Researcher: This site mixes exposed hydrophobic side chains with charged and polar ones, so a binder has to cover the greasy patches without stranding polar groups away from water. The target is a CHRD domain-containing protein from Streptomyces, possibly just one domain of it, and the binder is a nanobody, numbered sequentially along its chain.

Target: MRVSTAAATAALGAAALLASTAGTATAAPAAPADPVGGHGTHLVLLDGAQEVPGPGDPDGTGRFLYRISHGKLCYKLSVENVAPPTAAHIHIGQSGEAGPVIVTLNTPPENGSSSGCIRAQRTQTEANASTVLTYWELQGIKQNPFFFYTNVHNAQFPAGAVRGQL

Starting nanobody: QVKLEESGGGLVQAGGSLRLSCAASGRTSSIYLMGWFRQTPGKERELVAAIFWKSGYTHYADSVKGRFTISRDNAKSTVYLQMNSLKPEDTAVYYCAAVLSDSSPWYWGPGTQVTVSS

Folding the sequences together gives this model.
Amino acid sequence: MRVSTAAATAALGAAALLASTAGTATAAPAAPADPVGGHGTHLVLLDGAQEVPGPGDPDGTGRFLYRISHGKLCYKLSVENVAPPTAAHIHIGQSGEAGPVIVTLNTPPENGSSSGCIRAQRTQTEANASTVLTYWELQGIKQNPFFFYTNVHNAQFPAGAVRGQL
Amino acid sequence: QVKLEESGGGLVQAGGSLRLSCAASGRTSSIYLMGWFRQTPGKERELVAAIFWKSGYTHYADSVKGRFTISRDNAKSTVYLQMNSLKPEDTAVYYCAAVLSDSSPWYWGPGTQVTVSS
């Protein structure tokens, strides 16, 4: 004789109710739930063949979703089939060229994604130029995306594992 | 480091022309891109025109297309802006700018005033 019927039903009902309320768990006052959701989002496909000096990872891929509004660049960056990433950036650079870092992105985990929003600043210094996005760099990305690329580095490919033109 | 110095600014009547020059010195072999920005009081600097140093590829702001021409002389490490059909709205301080292939900071000249009178 199995003592089975009472525990499963009650637990399921309570969990469902808590899940309902927790499901609105509010994007609490802390942060937006989807920084790149909505209208005007751009998709960039990353691979190793685009890297310079290269090629990068022959098996690696990535996706970079971004949106620019109100002086801010918001993004989601994901990678697949790459060794653990160590850094991610946006660079100035035409296809087939390597250029300088203009801003540092949150590094995605191996086979995963990162996200963030970067508010443009008026100025940069020599010490912070690779981490601060300036107003004119943001306007450059908005008006001339193909002059810029995003990439992901790892220990196997320190110059870049995967890259995509914006 | 690169040092930039503009020349050729001044006062001109609407419909007139000016030619700006910007000479670069220092680590000029590392120049990746040069360009011209402009700024009016109380506003952010805006891109006017840019040229990729090696390829010669050019880009223009919509407001100046067909009126302004950017060019370069690689041997002299100099970029030029030919400004034709000038309008009062083109009045600004014009800055030469450069970015190096191996360095994140932008380098700026001190700026040259362009004033277009009606």

How do they meet?

Modeller: Every structure and binding outcome here is a prediction, with no measurement behind it. The nanobody's Tyr32, in CDR1, lies against target Ile92 and Gly93, while CDR2 covers target Gln94 and Phe147. In CDR3, Pro105 meets target Glu126 and Ala129, and Trp106 hydrogen-bonds to target Gln124 and Glu137. Framework Phe37 and Trp108 contact target Trp136, and Glu44 forms a salt bridge with target Arg122.

Researcher: What does serine 104 to valine do in the nanobody's CDR3?

Modeller: Predicted binding is greatly reduced. Ser104 only grazes target Ala129, yet with valine the model finds no convincing complex. That faint contact does not explain the loss; perhaps space is tight or the hydroxyl matters.

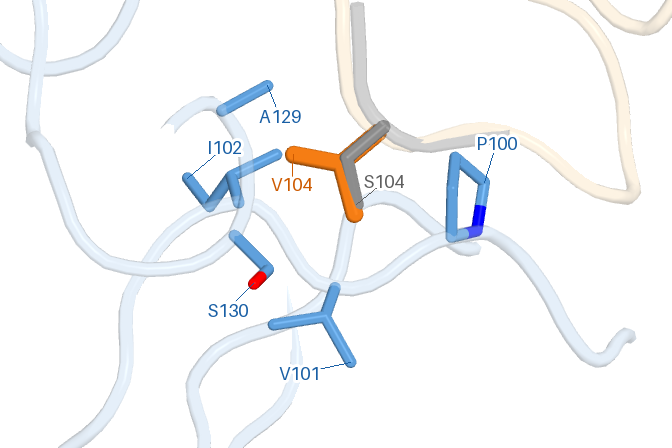
Serine 104 to valine, overlaid on the earlier pose near target Val101, Ala129 and Ser130, with the old side chain gray, the new one orange and target residues blue. The close-ups each come from a single predicted structure, whose polar contacts are dashed; the discussion ignores those that don't recur across predictions.

Researcher: And phenylalanine 52 to tyrosine, in CDR2?

Modeller: The variant is far less likely to bind, by the model. Phe52 rests against target Gln94 and Phe147, whereas the tyrosine version has no reliable placement. The only addition is a hydroxyl, so I infer that the ring's tip has no room or partner for one.

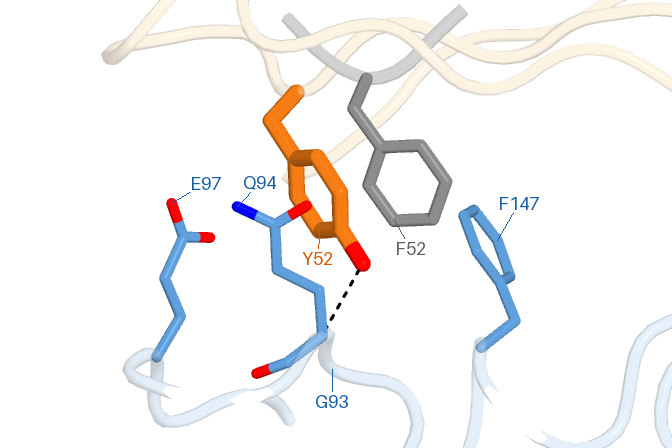
Phenylalanine 52 to tyrosine, with target Gly93, Gln94, Glu97 and Phe147.

Researcher: What about tyrosine 32 to serine in CDR1, together with serine 101 to glutamine in CDR3?

Modeller: Predicted binding falls sharply. Tyr32 covers target Ile92 and Gly93 and hydrogen-bonds to Glu97; serine gives all that up and merely brushes target Pro100. Gln101 stays as marginal as Ser101, and the nanobody's Val99 gains contact with Pro100. Losing the tyrosine is the likelier cause, though the two mutations are not separated.

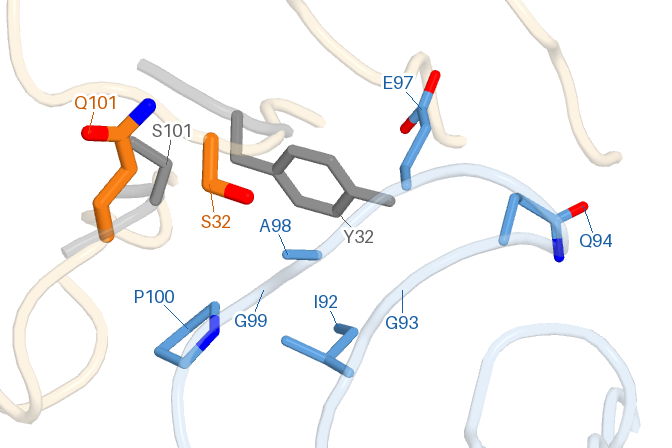
Tyrosine 32 to serine and serine 101 to glutamine, with target Ile92, Gly93, Glu97 and Pro100.

Researcher: Back in CDR2, how does phenylalanine 52 to isoleucine fare?

Modeller: It is much less likely to bind, by the model. The ring's contacts with target Gln94 and Phe147 give way to an uncertain pose. Isoleucine is hydrophobic too, but it is shorter and branched, and probably cannot replace a flat aromatic face.

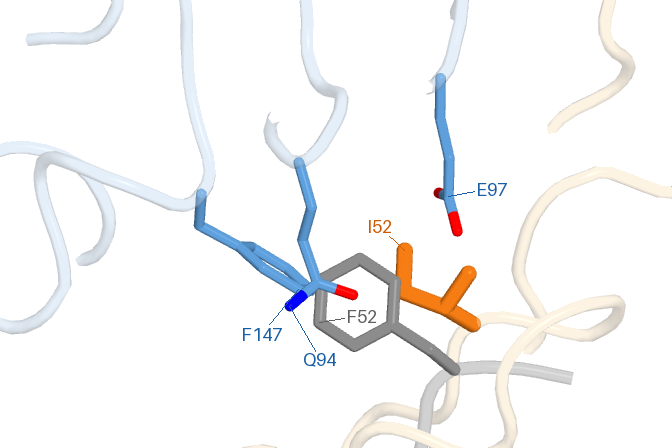
Phenylalanine 52 to isoleucine, with target Gln94, Glu97 and Phe147.

Researcher: Does tyrosine 32 to arginine change things in CDR1?

Modeller: Yes, predicted binding is heavily reduced. Arginine could in principle pair with target Glu97, the tyrosine's hydrogen-bond partner, but no dependable complex emerges. A flexible, charged chain seems a poor substitute for a ring lying over target Ile92 and Gly93.

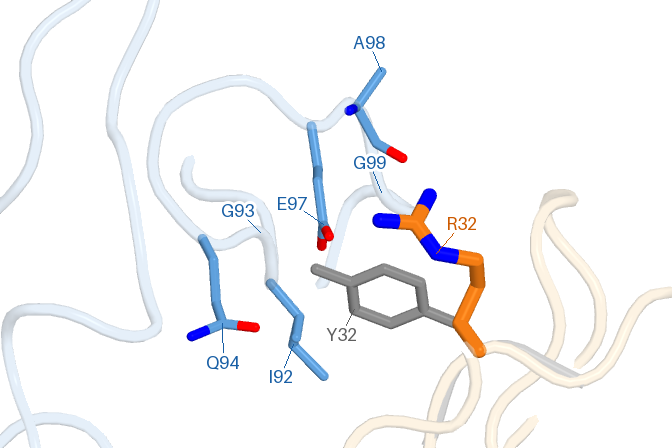
Tyrosine 32 to arginine, overlaid on the earlier pose near target Ile92, Gly93 and Glu97.

Researcher: What happens with phenylalanine 52 to leucine?

Modeller: This brings a large drop in predicted binding. Where Phe52 meets target Gln94 and Phe147, leucine leaves the model unable to settle on a pose. It branches farther from the backbone than isoleucine, so their shared weakness is plausibly the missing ring.

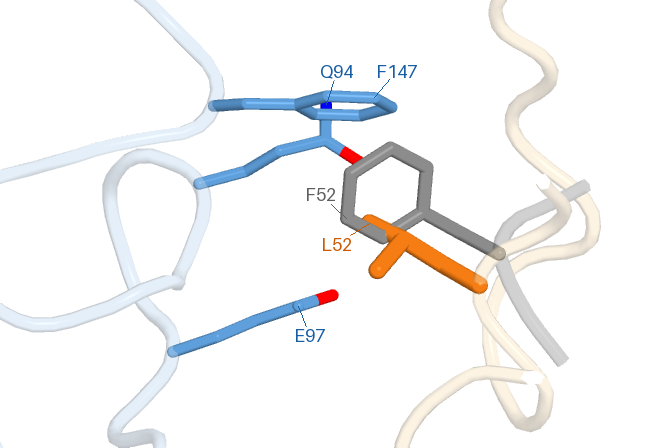
Phenylalanine 52 to leucine, with target Gln94, Glu97 and Phe147.

Researcher: And tyrosine 32 to isoleucine?

Modeller: By the model, that nanobody is far less likely to bind. Ile32 touches target Glu97 but cannot hydrogen-bond to it, and no longer contacts Ile92 or Gly93. The pose shifts: the nanobody's Val99 reaches target Pro100, while Trp106 loses its packing against target Glu137 and Trp108 leaves target Trp136. Tyr32 may therefore help orient the whole binder.

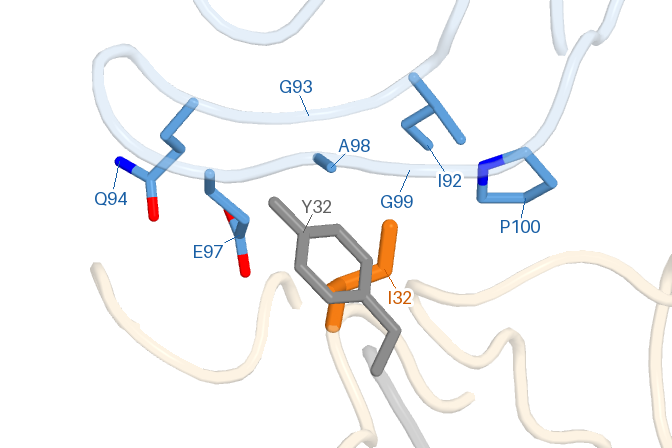
Tyrosine 32 to isoleucine, with target Ile92, Gly93, Glu97 and Pro100.

Researcher: In CDR3, what comes of serine 104 to phenylalanine?

Modeller: Predicted binding is severely reduced. Serine's light touch on target Ala129 is replaced by no trustworthy pose at all. Like valine, phenylalanine adds bulk and removes the hydroxyl, and either change could be responsible.

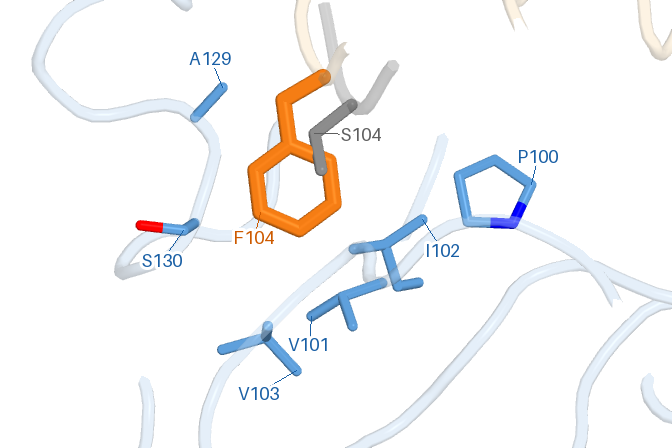
Serine 104 to phenylalanine, with target Val101, Ile102, Ala129 and Ser130.

Researcher: How about phenylalanine 52 to tryptophan?

Modeller: Predicted binding is essentially unchanged. Tryptophan keeps the contacts with target Gln94 and Phe147, although the nanobody's Tyr32 slips off target Gly93. This suggests the position accepts a broad aromatic face, provided it lacks tyrosine's projecting hydroxyl. The starting design remains the running best.

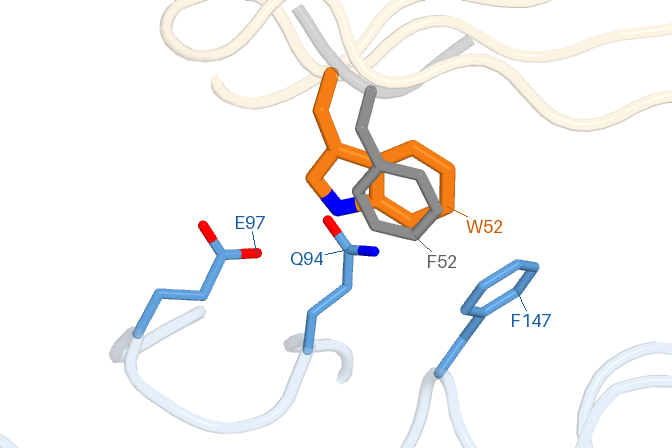
Phenylalanine 52 to tryptophan, with target Gln94, Glu97 and Phe147.

Researcher: What does serine 101 to proline do in CDR3?

Modeller: It makes the design much less likely to bind, by the model. Ser101 only skims target Pro100, so its contacts say little about why the proline variant cannot be placed reliably. Proline restricts the backbone and removes an amide hydrogen, which may distort the loop.

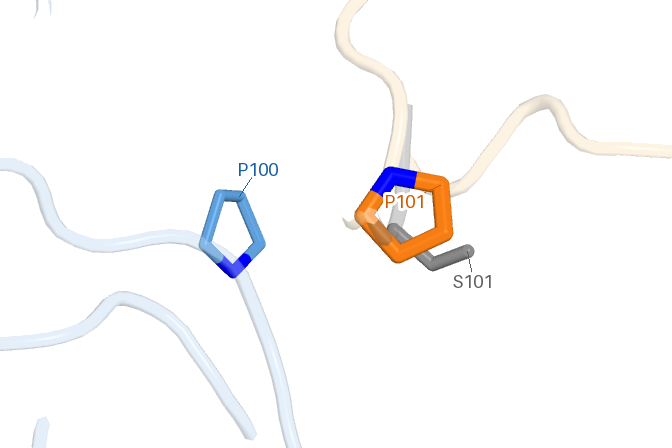
Serine 101 to proline, with target Pro100.

Researcher: Suppose phenylalanine 52 to leucine comes with serine 103 to arginine, in CDR3?

Modeller: Predicted binding is reduced relative to the running best. Leu52 keeps target Gln94 but loses Phe147. Ser103 hardly reaches target Pro100, whereas Arg103 hydrogen-bonds to target Ser130. The loss is milder than with Leu52 alone, so arginine appears to compensate in part, but its effect alongside Phe52 is unknown.

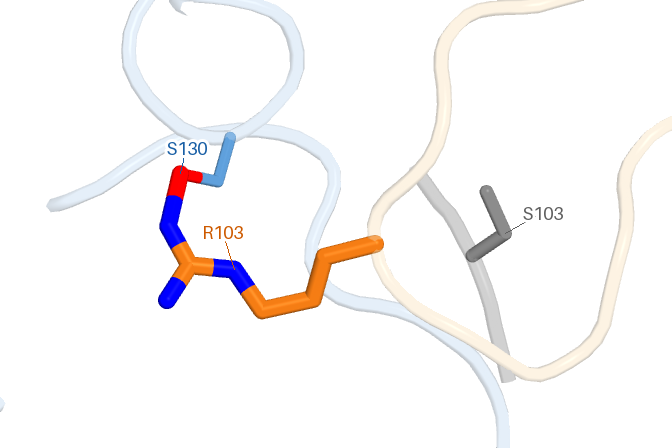
Serine 103 to arginine, with target Ser130.

Researcher: What about leucine 33 to phenylalanine, in CDR1?

Modeller: Predicted binding is greatly improved. Leu33 has no steady contact with the target, but Phe33 reaches both target Ile92 and Phe147, and the nanobody's Val99 now lies against target Pro100. The larger ring probably fills a gap between hydrophobic side chains, shielding them from water. This becomes the running best.

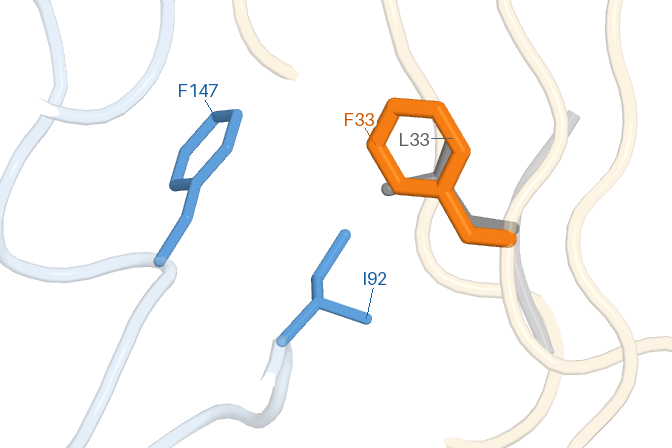
Leucine 33 to phenylalanine, with target Ile92 and Phe147.

Researcher: With Phe33 in place, what do valine 99 to isoleucine and serine 101 to threonine do in CDR3?

Modeller: Together they make the design more likely to bind, by the model. Ile99 keeps valine's contact with target Pro100 and extends to target Ile92. Thr101, like serine, only brushes target Gly99 and Pro100. Isoleucine's extra carbon may enlarge the hydrophobic cluster, but neither mutation can be credited alone. Both enter the running best.

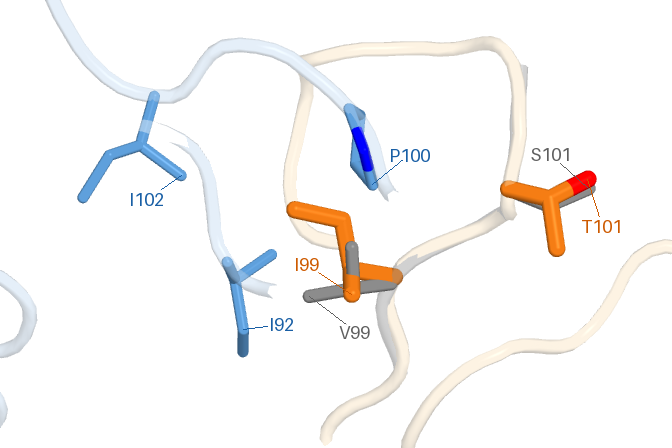
Valine 99 to isoleucine and serine 101 to threonine, with target Ile92, Pro100 and Ile102.

Researcher: And tyrosine 57 to asparagine, in CDR2?

Modeller: This round improves predicted binding. In the running best, Tyr57 leans against target Gln94; asparagine hydrogen-bonds to it instead. A compact amide that can both donate and accept seems a better partner for glutamine than the ring is. Asn57 is carried forward.

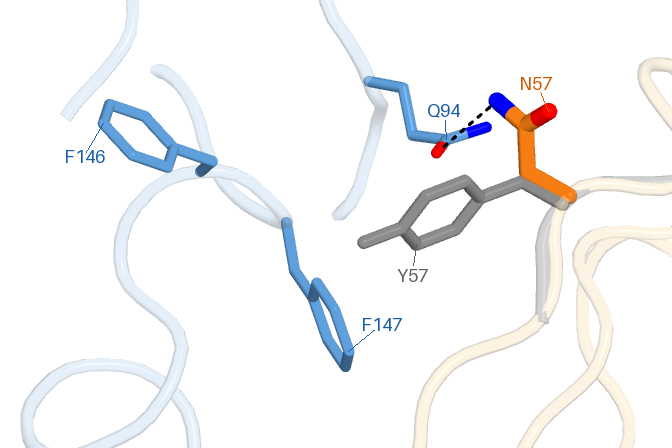
Tyrosine 57 to asparagine, with target Gln94, Phe146 and Phe147.

Researcher: What follows from isoleucine 99 to leucine plus threonine 101 to isoleucine, in CDR3?

Modeller: The pair is less likely to bind, by the model. Leu99 retains target Pro100 but loses Ile92, while Ile101 presses on target Gly99, which threonine only grazes. Elsewhere, the nanobody's Tyr32 gains target Gly99 and Pro100, and His59 hydrogen-bonds to target Gln94. However, Ser104 loses the hydrogen bond it makes in the running best to the target's Val101 backbone, along with its contacts with Ala129 and Ser130. Those losses apparently outweigh the gains, and either mutation could cause them.

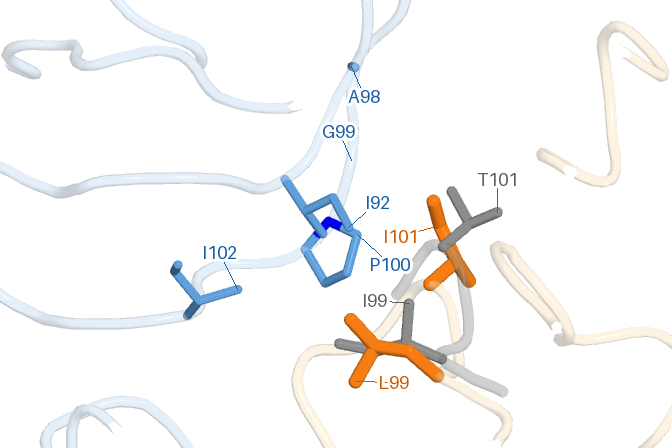
Isoleucine 99 to leucine and threonine 101 to isoleucine, with target Ile92, Gly99 and Pro100.

Researcher: How does isoleucine 99 to arginine compare?

Modeller: Predicted binding is reduced. Arginine trades contact with target Ile92 and Pro100 for a salt bridge with Glu137 and a hydrogen bond to the Val101 backbone. The nanobody's Tyr32 gains target Pro100, and Pro105 gains target Gln124 and Thr125. But Ser104 loses its own bond to Val101 and its contact with Ala129, and Ser55 loses its hydrogen bond to target Gln94. The new polar pairings probably do not repay the cost of burying a charge and disturbing those contacts.

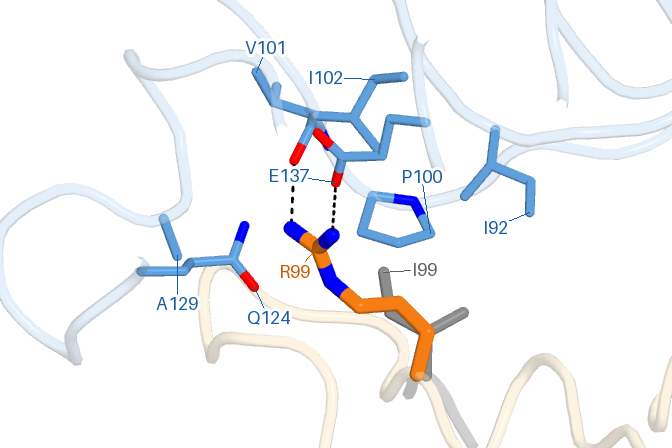
Isoleucine 99 to arginine, with target Ile92, Pro100, Val101 and Glu137.

Researcher: And histidine 59 to valine, in CDR2?

Modeller: Predicted binding stays about the same. Valine contacts target Phe147 as histidine does, though the nanobody's Phe33 and Leu47 lose touch with that ring. The contacts do not show why this costs so little. The running best keeps His59.

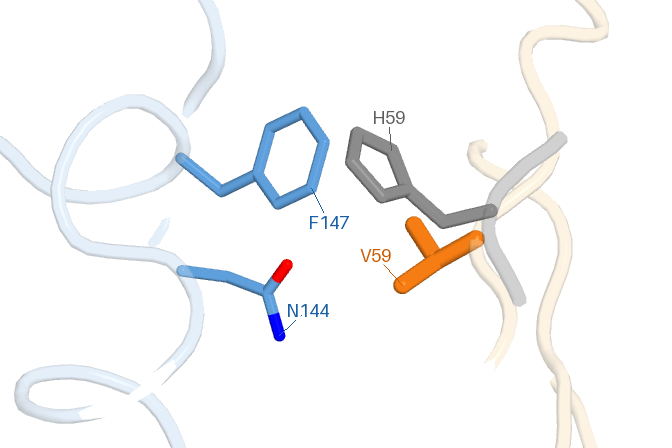
Histidine 59 to valine, with target Asn144 and Phe147.

Researcher: Which design comes out best overall?

Modeller: The one combining leucine 33 to phenylalanine, tyrosine 57 to asparagine, valine 99 to isoleucine and serine 101 to threonine. It is far more likely to bind than the start, by the model, and its interface is predicted with confidence.

Its sequence: QVKLEESGGGLVQAGGSLRLSCAASGRTSSIYFMGWFRQTPGKERELVAAIFWKSGNTHYADSVKGRFTISRDNAKSTVYLQMNSLKPEDTAVYYCAAILTDSSPWYWGPGTQVTVSS

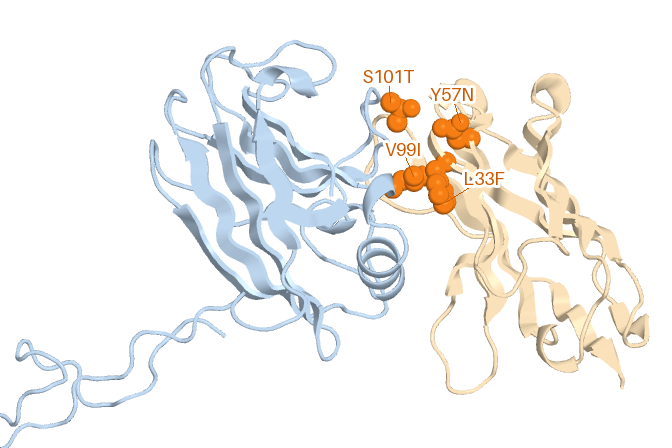
The whole final complex, with the target pale blue, the binder pale orange and side chains that differ from the start as orange spheres.

Researcher: So what does this target want from a binder?

Modeller: The predictions favor hydrophobic cover for target Ile92 and Phe147: phenylalanine at nanobody position 33, phenylalanine or tryptophan at 52, and isoleucine at 99, which is supported in combination with Thr101. Around that core they favor well-matched polar partners. Tyr32 supplies both a ring and a hydrogen bond to target Glu97, Asn57 pairs with target Gln94, and little Ser104 bonds to the target's Val101 backbone. Position 59 accepts histidine or valine. The nanobody's Glu44, Pro105, Trp106 and Trp108 hold the rest of the modelled interface, around target Arg122, Glu126, Glu137 and Trp136, although no round probes them.

The predictions argue against replacing Tyr32, putting tyrosine or an aliphatic side chain at 52, placing proline at 101, or giving 104 a larger hydrophobic group. They also disfavor arginine at 99, where a salt bridge comes at the expense of the hydrophobic fit against target Ile92 and Pro100.